The target is formylmethanofuran dehydrogenase subunit E from Bacillota, or possibly one domain of it: MCMEKTPWEKAIEFHGHVCPGLATGYRVSEIALKHLAELRSPDEELLAIVENDACGVDAVMVMTGCTLGKGNLIYRDRGKQVYTFGSRNANRALRISVNGATLHKPNPEMAELRSKVFGGTATEEEKAKFQLAQGRRVEQILHMPEEEFCKVEQIDFQFPSKARIFPSVQCARCGEYVMEPRSRVRDGEFVCLDCFEDYTRGW

The starting design is a 76-residue minibinder: GPLTDEEFAEEFLEYFKRNFGLPEDLLREALAVIMESKSEEEYRERMAEVIARNAKYANENAVYLFMAFFVRYRQR

Predicted structure:
């Protein structure tokens, strides 16, 4: 009989390596799905808003099926460990904010190891110590009580409607095709954003 | 019921051979550290030496899972 991978193992496989950031996103997703099971039908399309682009977003995609390409994962560049989940038809959402004070406790020894590892000066023993510490941190995150890990709120919220399908226009400068709402006008012609930015740099 | 030490050891060896293809000598060294360490500090010091000696088999996922097995063994 074939052993199926757990959802956590699937997240590791998808992301390519294990780290505390991936565990954070996995834990957020696990908590979200638990709370959402009492708030929505399982056949409703799930949407997610992620306020960062860190490793945990990969776990959100694996756990919830919300992906950039399907248009049900929405990225807002805020640099925050905040995640909002809901259904497109609902006027309520689940907002999860990760407790940064719990996750970012100072550890001077760990900070020194991290600096050496990412700076490329760590010995093999220092690399191993860092990997082991990261693994322990992952286990702590995976098993942390929910109320220590995050704040969970239900909020009044309306997810945006599905994006309209727009025709593409050809950039007059580079020849590449761009979706019409992502184009700009330069000298009476459509251009892509890159070619528009070149036009404005001298100002 | 909790696994005996023999059942735990067999599960550990089979899991890492099957899923990572790691050499048995490495796995037996790692297993000894997992089962013999009396504290997390001892575990980290001893396991770091095992991993450093076997750096060419370095696999971040396997190193994480060694720690997960250590935590599981201590909680029995």
């Amino acid at each position: 009989m074939c052993m199926e991978k757990t959802p956590w193992e699937k997240a590791i496989e998808f992301h390519g390596h294990v780290c505390p950031g991936l565990a954070t996103g996995y834990r957020v997703s696990e908590i979200a799905l638990k709370h959402l099971a009492e708030l929505r039908s399982p056949d409703e399309e799930l949407l997610a808003i992620v306020e960062n682009d860190a490793c945990g977003v990969d776990a959100v995609m694996v756990m919830t099926g919300c992906t950039l390409g399907k248009g049900n994962l929405i990225y807002r560049d805020r640099g925050k460990q905040v995640y909002t989940f809901g259904s497109r038809n609902a006027n309520r959402a689940l907002r999860i904010s990760v407790n940064g004070a719990t996750l970012h406790k100072p550890n001077p020894e760990m900070a020194e190891l991290r600096s050496k590892v990412f700076g490329g000066t760590a010995t093999e023993e220092e690399k191993a110590k860092f990997q082991l510490a990261q693994g322990r941190r992952v286990e702590q995150i995976l098993h942390m009580p929910e109320e220590e890990f995050c704040k969970v709120e239900q909020i009044d919220f309306q997810f945006p409607s599905k994006a309209r399908i727009f025709p593409s226009v050809q950039c007059a400068r580079c020849g590449e095709y761009v979706m019409e709402p992502r184009s700009r006008v330069r000298d009476g012609e459509f251009v892509c954003l890159d070619c528009f930015e070149d036009y404005t740099r001298g100002w | 019921g909790p696994l005996t030490d023999e059942e735990f050891a067999e599960e550990f060896l089979e899991y890492f051979k099957r899923n990572f293809g790691l050499p048995e000598d490495l796995l037996r060294e790692a297993l000894a550290v997992i089962m013999e360490s009396k504290s997390e500090e001892e575990y980290r010091e001893r396991m770091a030496e095992v991993i450093a000696r076997n750096a060419k088999y370095a696999n971040e996922n396997a190193v994480y899972l060694f720690m997960a097995f250590f935590v599981r063994y201590r909680q029995r």

The site has two parts. A helical stretch of the target runs from acidic Glu124 and Glu125, past nonpolar Ala128 and Leu132, to Arg136 and Glu139. Beside it lies a region near the target's N-terminus, including Trp8, Ile12 and a loop carrying Gly16, His17 and Val18. The binder's helix 3 lies along the helical stretch, while its helix 4 reaches both parts. All structures and outcomes here are computed, and none is measured. Each variant is built on and compared with the baseline, the best design so far.

The first variant combines p.Glu40Ser and p.Tyr64Ile. The binder's Glu40, in helix 3, forms a salt bridge with target Arg136. Its Tyr64, in helix 4, hydrogen-bonds to target Trp8 and Glu139 and rests against Ile12, Val18, Gly135 and Val138. When both mutations are introduced, the predicted complex is weaker, and neither is kept. The binder cannot be placed reliably, and either loss could be responsible.

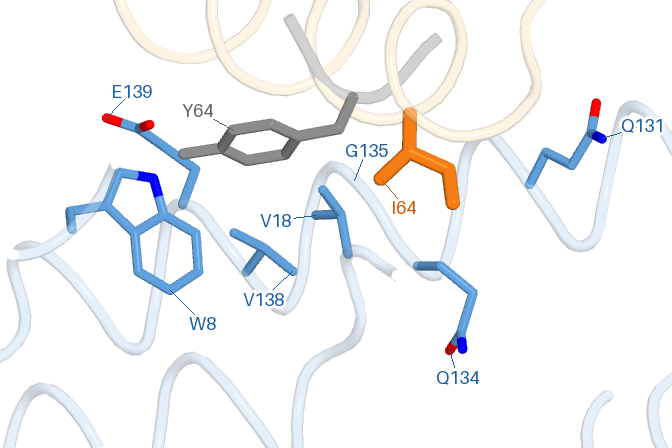
Binder p.Tyr64Ile near target Trp8, Val18 and Glu139, with the old side chain gray, the new one orange and target residues blue. Throughout, dashed lines are the polar contacts of just the one model drawn; the text follows the consensus of the predictions, so the two can differ.

Next, p.Tyr64Lys exchanges the same ring, with its bonds to target Trp8 and Glu139, for a flexible, positively charged chain. Predicted affinity turns out lower, so the baseline stands. The lysine's contacts are uncertain, but in this sequence it apparently does not make up for the tyrosine.

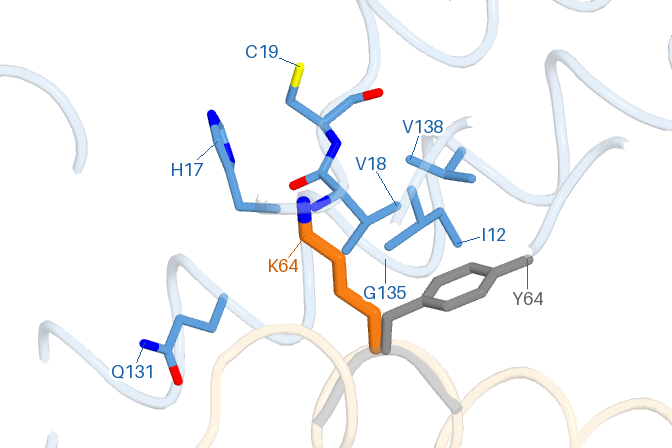
Binder p.Tyr64Lys, overlaid on the baseline pose, near target Val18, Gln131 and Gly135.

Mutations p.Ile51Asn and p.Met67Asp make two nonpolar binder residues polar. Ile51 in helix 3 covers target Ala128 and Leu132, and Met67 in helix 4 leans on target Arg136. The pair seems to hurt predicted binding and is dropped. No dependable pose emerges. Burying polar groups costs them their bonds to water, which could matter at either position.

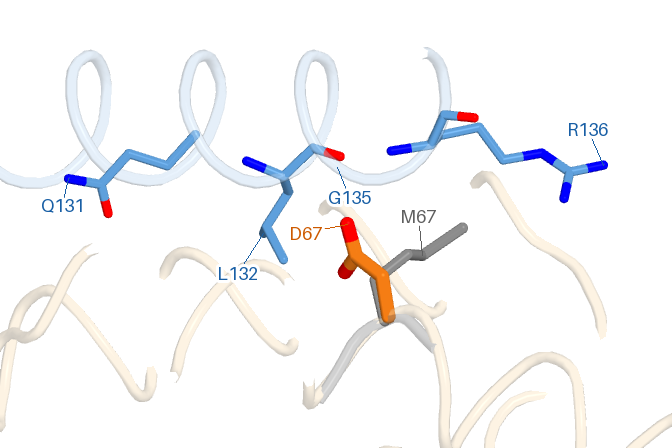
Binder p.Met67Asp, overlaid on the baseline pose, near target Leu132, Gly135 and Arg136.

In helix 4, p.Asn61Lys replaces an asparagine that touches target Ile12 and hydrogen-bonds to the backbone of Val18. With this mutation, the modelled complex is about as tight as before, and the baseline stays. The lysine only grazes those residues. Binder Glu60 also loses its hydrogen bond to target His17, while binder Glu49 no longer sits close to the like-charged target Glu125, so losses and relief may roughly cancel.

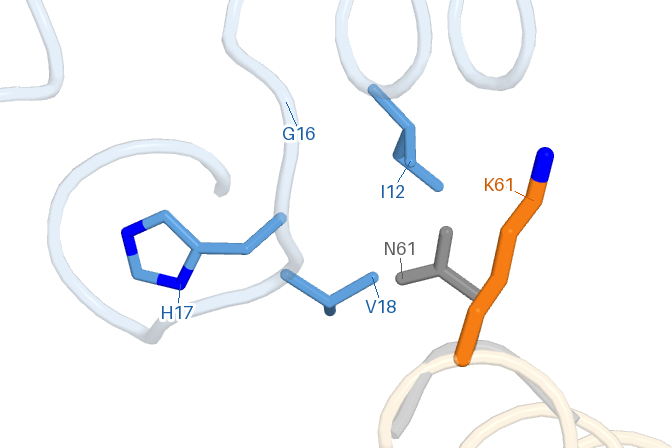
Binder p.Asn61Lys beside target Ile12, Gly16, His17 and Val18.

With p.Tyr64Leu, the side chain facing target Val18 and Gly135 stays hydrophobic but gives up its ring and hydroxyl. Computed affinity turns out lower, and the tyrosine is retained. The pose is unresolved, but the result suggests that hydrophobic character alone is not enough here.

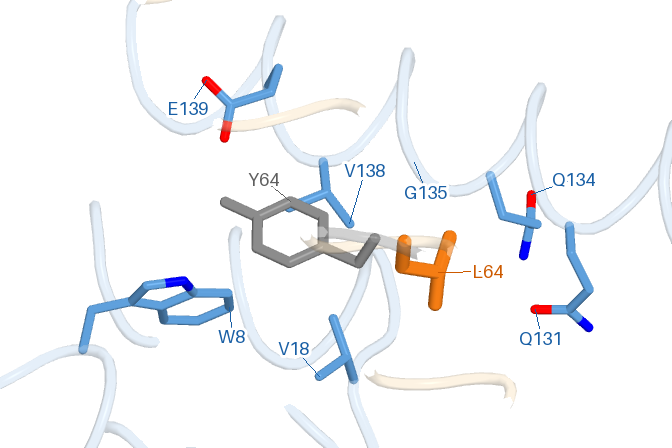
Binder p.Tyr64Leu among target Trp8, Val18, Gly135 and Glu139.

Another variant pairs p.Tyr64Gly with p.Met67Ala, removing the ring that spans target Trp8 and Glu139 and shortening the chain against target Arg136. This seems to hurt predicted binding and is not carried forward. There is no trustworthy pose to inspect. Helix 4 probably loses contact surface, and glycine may also loosen the helix itself.

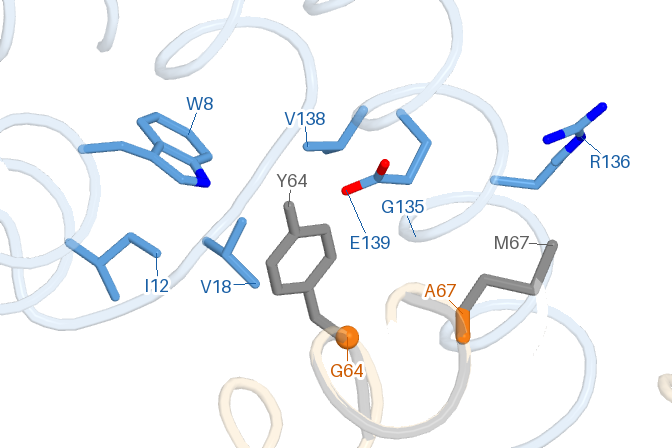
Binder p.Tyr64Gly and p.Met67Ala, overlaid on the baseline pose, near target Trp8, Val18, Arg136 and Glu139.

Together, p.Asn61Tyr and p.Tyr64Leu move the aromatic ring about a turn along helix 4, replacing the hydrogen-bond partners of target Val18, Trp8 and Glu139. When they are introduced, the predicted complex is weaker, and both are set aside. The new contacts cannot be read with confidence. Since the leucine is unfavorable alone, this says little about the added tyrosine, except that it brings no rescue.

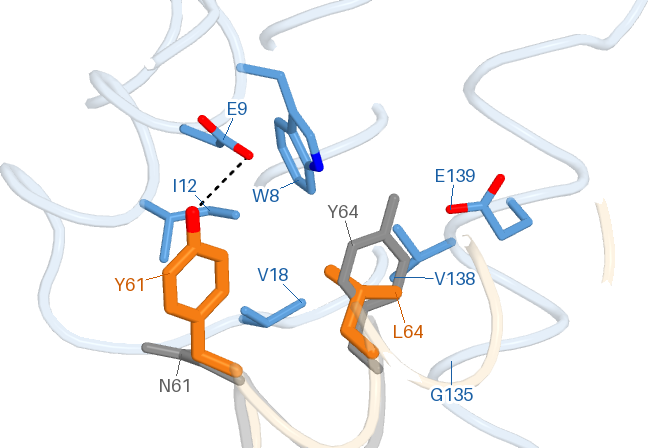
Binder p.Asn61Tyr and p.Tyr64Leu near target Trp8, Ile12, Val18 and Glu139.

Further along helix 4, p.Ala68Tyr enlarges a residue that just brushes target Glu139. Predicted affinity turns out essentially unchanged, and alanine stays. The tyrosine makes the same glancing contact, so its extra bulk probably finds little to engage.

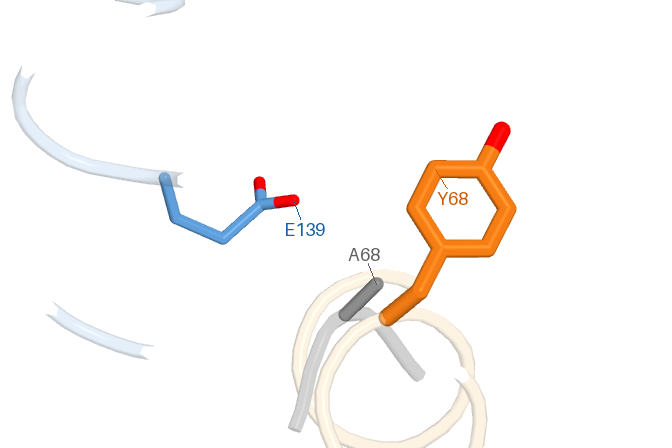
Binder p.Ala68Tyr beside target Glu139.

In helix 3, p.Ala52Lys puts a positive charge where a methyl group nestles against target Glu124 and Glu125. It seems to hurt predicted binding and is discarded. No reliable arrangement is found. Although the charges are complementary, the helices may approach too closely here to admit a long side chain.

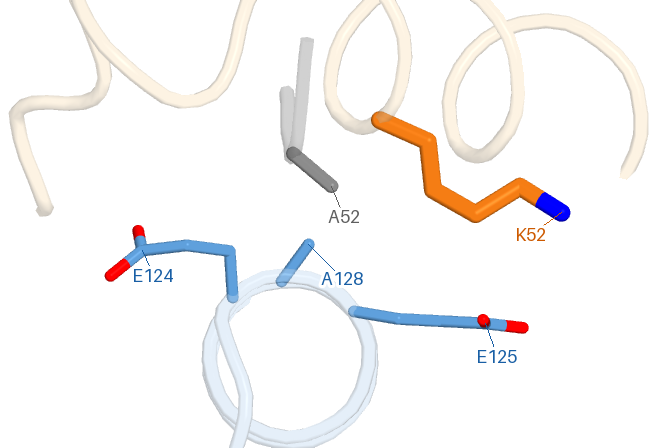
Binder p.Ala52Lys near target Glu124, Glu125 and Ala128.

A turn away, p.Glu49Lys reverses the charge of a glutamate that lies close to target Glu125. When it is introduced, the predicted complex is tighter, and this variant becomes the baseline. Binder Lys49 now rests against Glu125. The likely gain is relief from repulsion between neighboring acids, together with a contact suited to this negative patch.

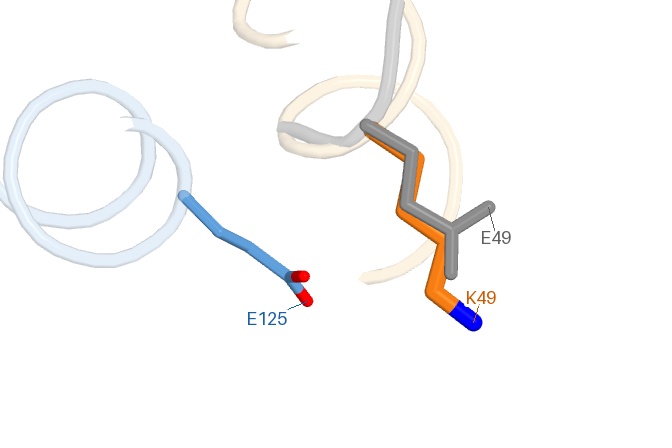
Binder p.Glu49Lys beside target Glu125.

On this baseline, p.Ile51Gln puts an amide in place of the branched hydrocarbon covering target Ala128 and Leu132. Computed affinity turns out far lower, and isoleucine is kept. The binder has no well-defined placement. Both this and the earlier asparagine-containing variant are consistent with a patch that needs a nonpolar partner.

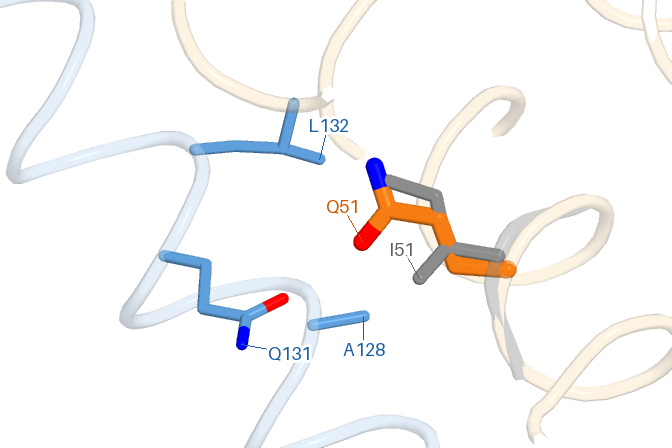
Binder p.Ile51Gln, overlaid on the baseline pose, near target Ala128, Gln131 and Leu132.

Mutation p.Ala52Leu adds uncharged bulk to the alanine lying against target Glu124 and Glu125. It seems to hurt predicted binding badly, leaving the baseline as it is. The pose is again uncertain. With both lysine and leucine disfavored, size is the simplest explanation.

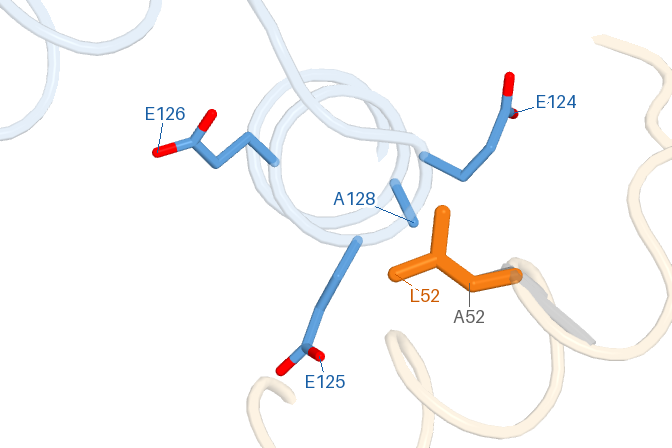
Binder p.Ala52Leu, overlaid on the baseline pose, near target Glu124, Glu125 and Ala128.

Next come p.Lys49Asn and p.Met67Arg, altering the binder's contacts with target Glu125 and Arg136, respectively. With both in place, the modelled complex is far weaker, and neither is kept. No contacts can be assigned reliably. Removing a positive charge near the target's glutamate and adding one near its arginine could each be costly, and this variant cannot separate them.

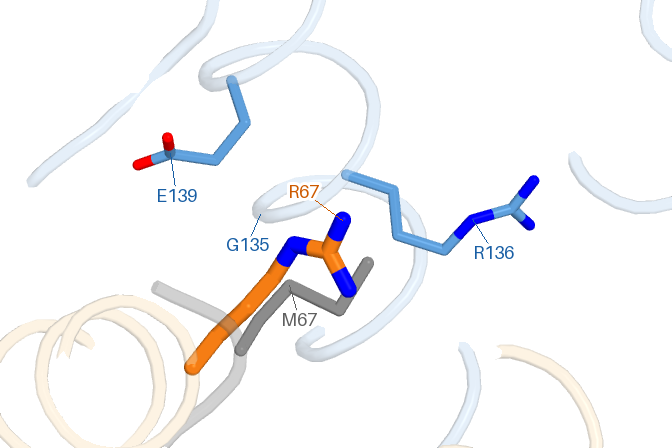
Binder p.Met67Arg near target Gly135, Arg136 and Glu139.

Mutation p.Tyr64Lys is now made on the baseline carrying Lys49. Here the tyrosine hydrogen-bonds to target Trp8 and Glu139 and also touches Val18, Gly135 and Val138. Predicted affinity turns out far higher, making this the new baseline. Binder Lys64 hydrogen-bonds to target Gln131 and the Val18 backbone, and lies along those residues, Gln134 and Gly135. Its neighbors gain contacts too: binder Glu60 with target Gln131, and binder Asn61 and Leu65 with target Val18.

Lysine offers a slender hydrocarbon stem tipped with a hydrogen-bond donor, which may let helix 4 settle closer to the loop. Yet the same mutation is unfavorable when the binder has Glu49. The contacts do not explain that dependence, though relieving repulsion on helix 3 might steady the complex enough for helix 4 to adjust.

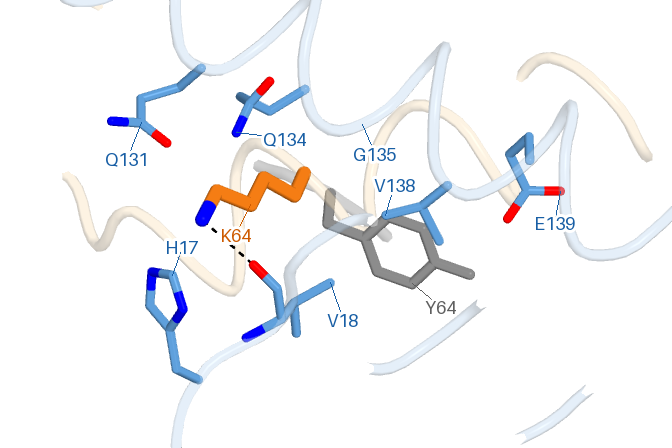
Binder p.Tyr64Lys among target Val18, Gln131, Gln134 and Gly135.

Made alone, p.Met67Arg replaces a methionine that now lies across target Gly135, Arg136 and Glu139. It seems to hurt predicted binding severely and is dropped. Without a dependable pose, crowding or repulsion from Arg136 is only a plausible cause. Variants containing aspartate or alanine here also fare poorly, consistent with a preference for a long, neutral chain, although both carry a second mutation.

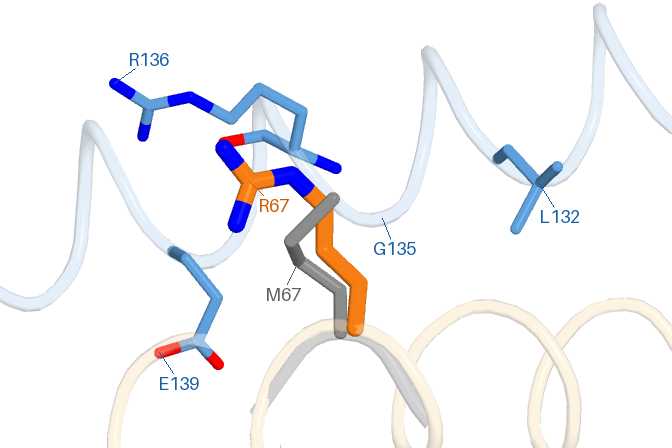
Binder p.Met67Arg, overlaid on the baseline pose, near target Gly135, Arg136 and Glu139.

Mutation p.Asn61Gln keeps the amide but extends it by one methylene. In the current baseline, the asparagine hydrogen-bonds to the backbone of target Gly16 and Val18 and touches His17. Computed affinity turns out far lower, so asparagine stays. The glutamine's placement is unclear, but bonds to a backbone probably demand an exact reach. Lysine is tolerated here in the starting design, perhaps because the asparagine is less closely engaged with the loop there.

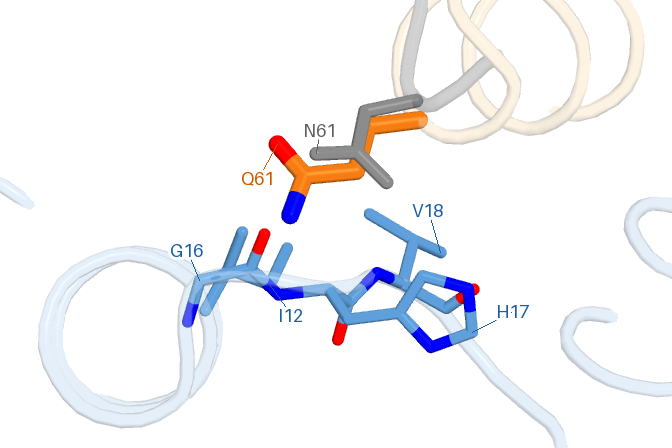
Binder p.Asn61Gln, overlaid on the baseline pose, near target Gly16, His17 and Val18.

In helix 3, p.Tyr43Phe and p.Arg44Glu alter a tyrosine that rests on target Leu132 and an arginine that scarcely reaches it. When both are introduced, the predicted complex is tighter, and the pair is carried forward. Binder Phe43 keeps the Leu132 contact, and binder Glu44 forms a salt bridge with target Arg136. Meanwhile, binder Glu40 loses its own bridge to that arginine, binder Tyr15 its hydrogen bond to target Glu9, and binder Met67 its contact with target Glu139. A better-placed acid or a more nonpolar ring may outweigh those losses, but neither mutation is tested alone.

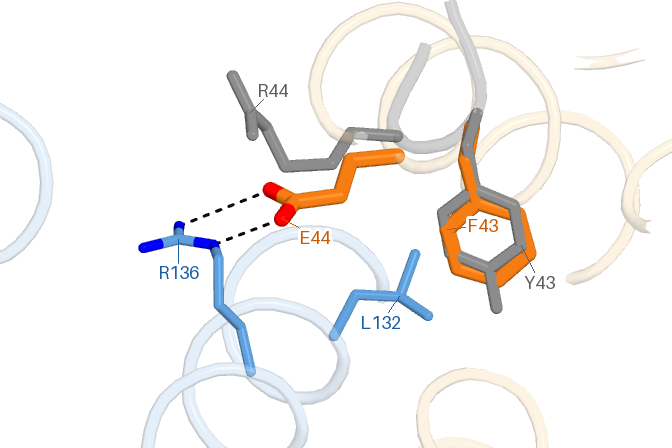
Binder p.Tyr43Phe and p.Arg44Glu beside target Leu132 and Arg136.

The best design overall carries p.Tyr43Phe, p.Arg44Glu, p.Glu49Lys and p.Tyr64Lys. Its interface is modelled with confidence, and it is predicted to bind far better than the start: GPLTDEEFAEEFLEYFKRNFGLPEDLLREALAVIMESKSEEEFEERMAKVIARNAKYANENAVKLFMAFFVRYRQR

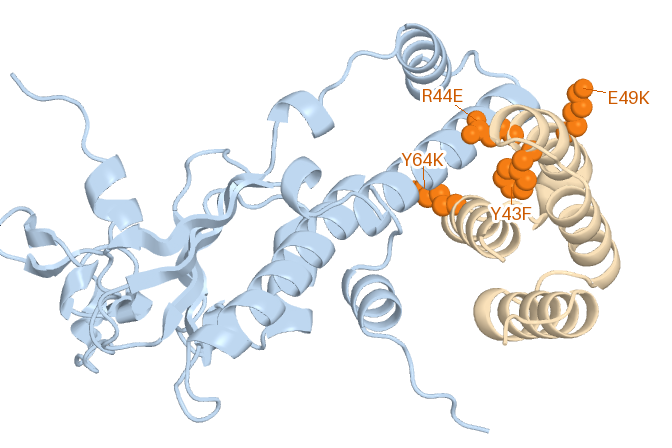
The whole final complex, with the target pale blue, the binder pale orange and side chains that differ from the start as orange spheres.

Along the binder's helix 3, the predictions favor a nonpolar center flanked by complementary charges. Binder Phe43, Met47 and Ile51 cover target Leu132, with Ile51 also reaching Ala128, and a polar replacement at position 51 is disfavored. On one side, binder Glu44 pairs with target Arg136. On the other, binder position 49 does better with lysine than with an acid facing target Glu125. Binder position 52 is best kept small, even beside that acidic patch.

On helix 4, the predictions favor Asn61 for bonding to the target's loop backbone, Lys64 for reaching target Val18 and Gln131, and neutral Met67 against target Gly135 and Arg136. In that arrangement they argue against glutamine at binder position 61 and arginine at 67, while tyrosine at 68 adds nothing to the starting design. Lysine at 64 is favored only in the company of binder Lys49, so those two residues are best carried together.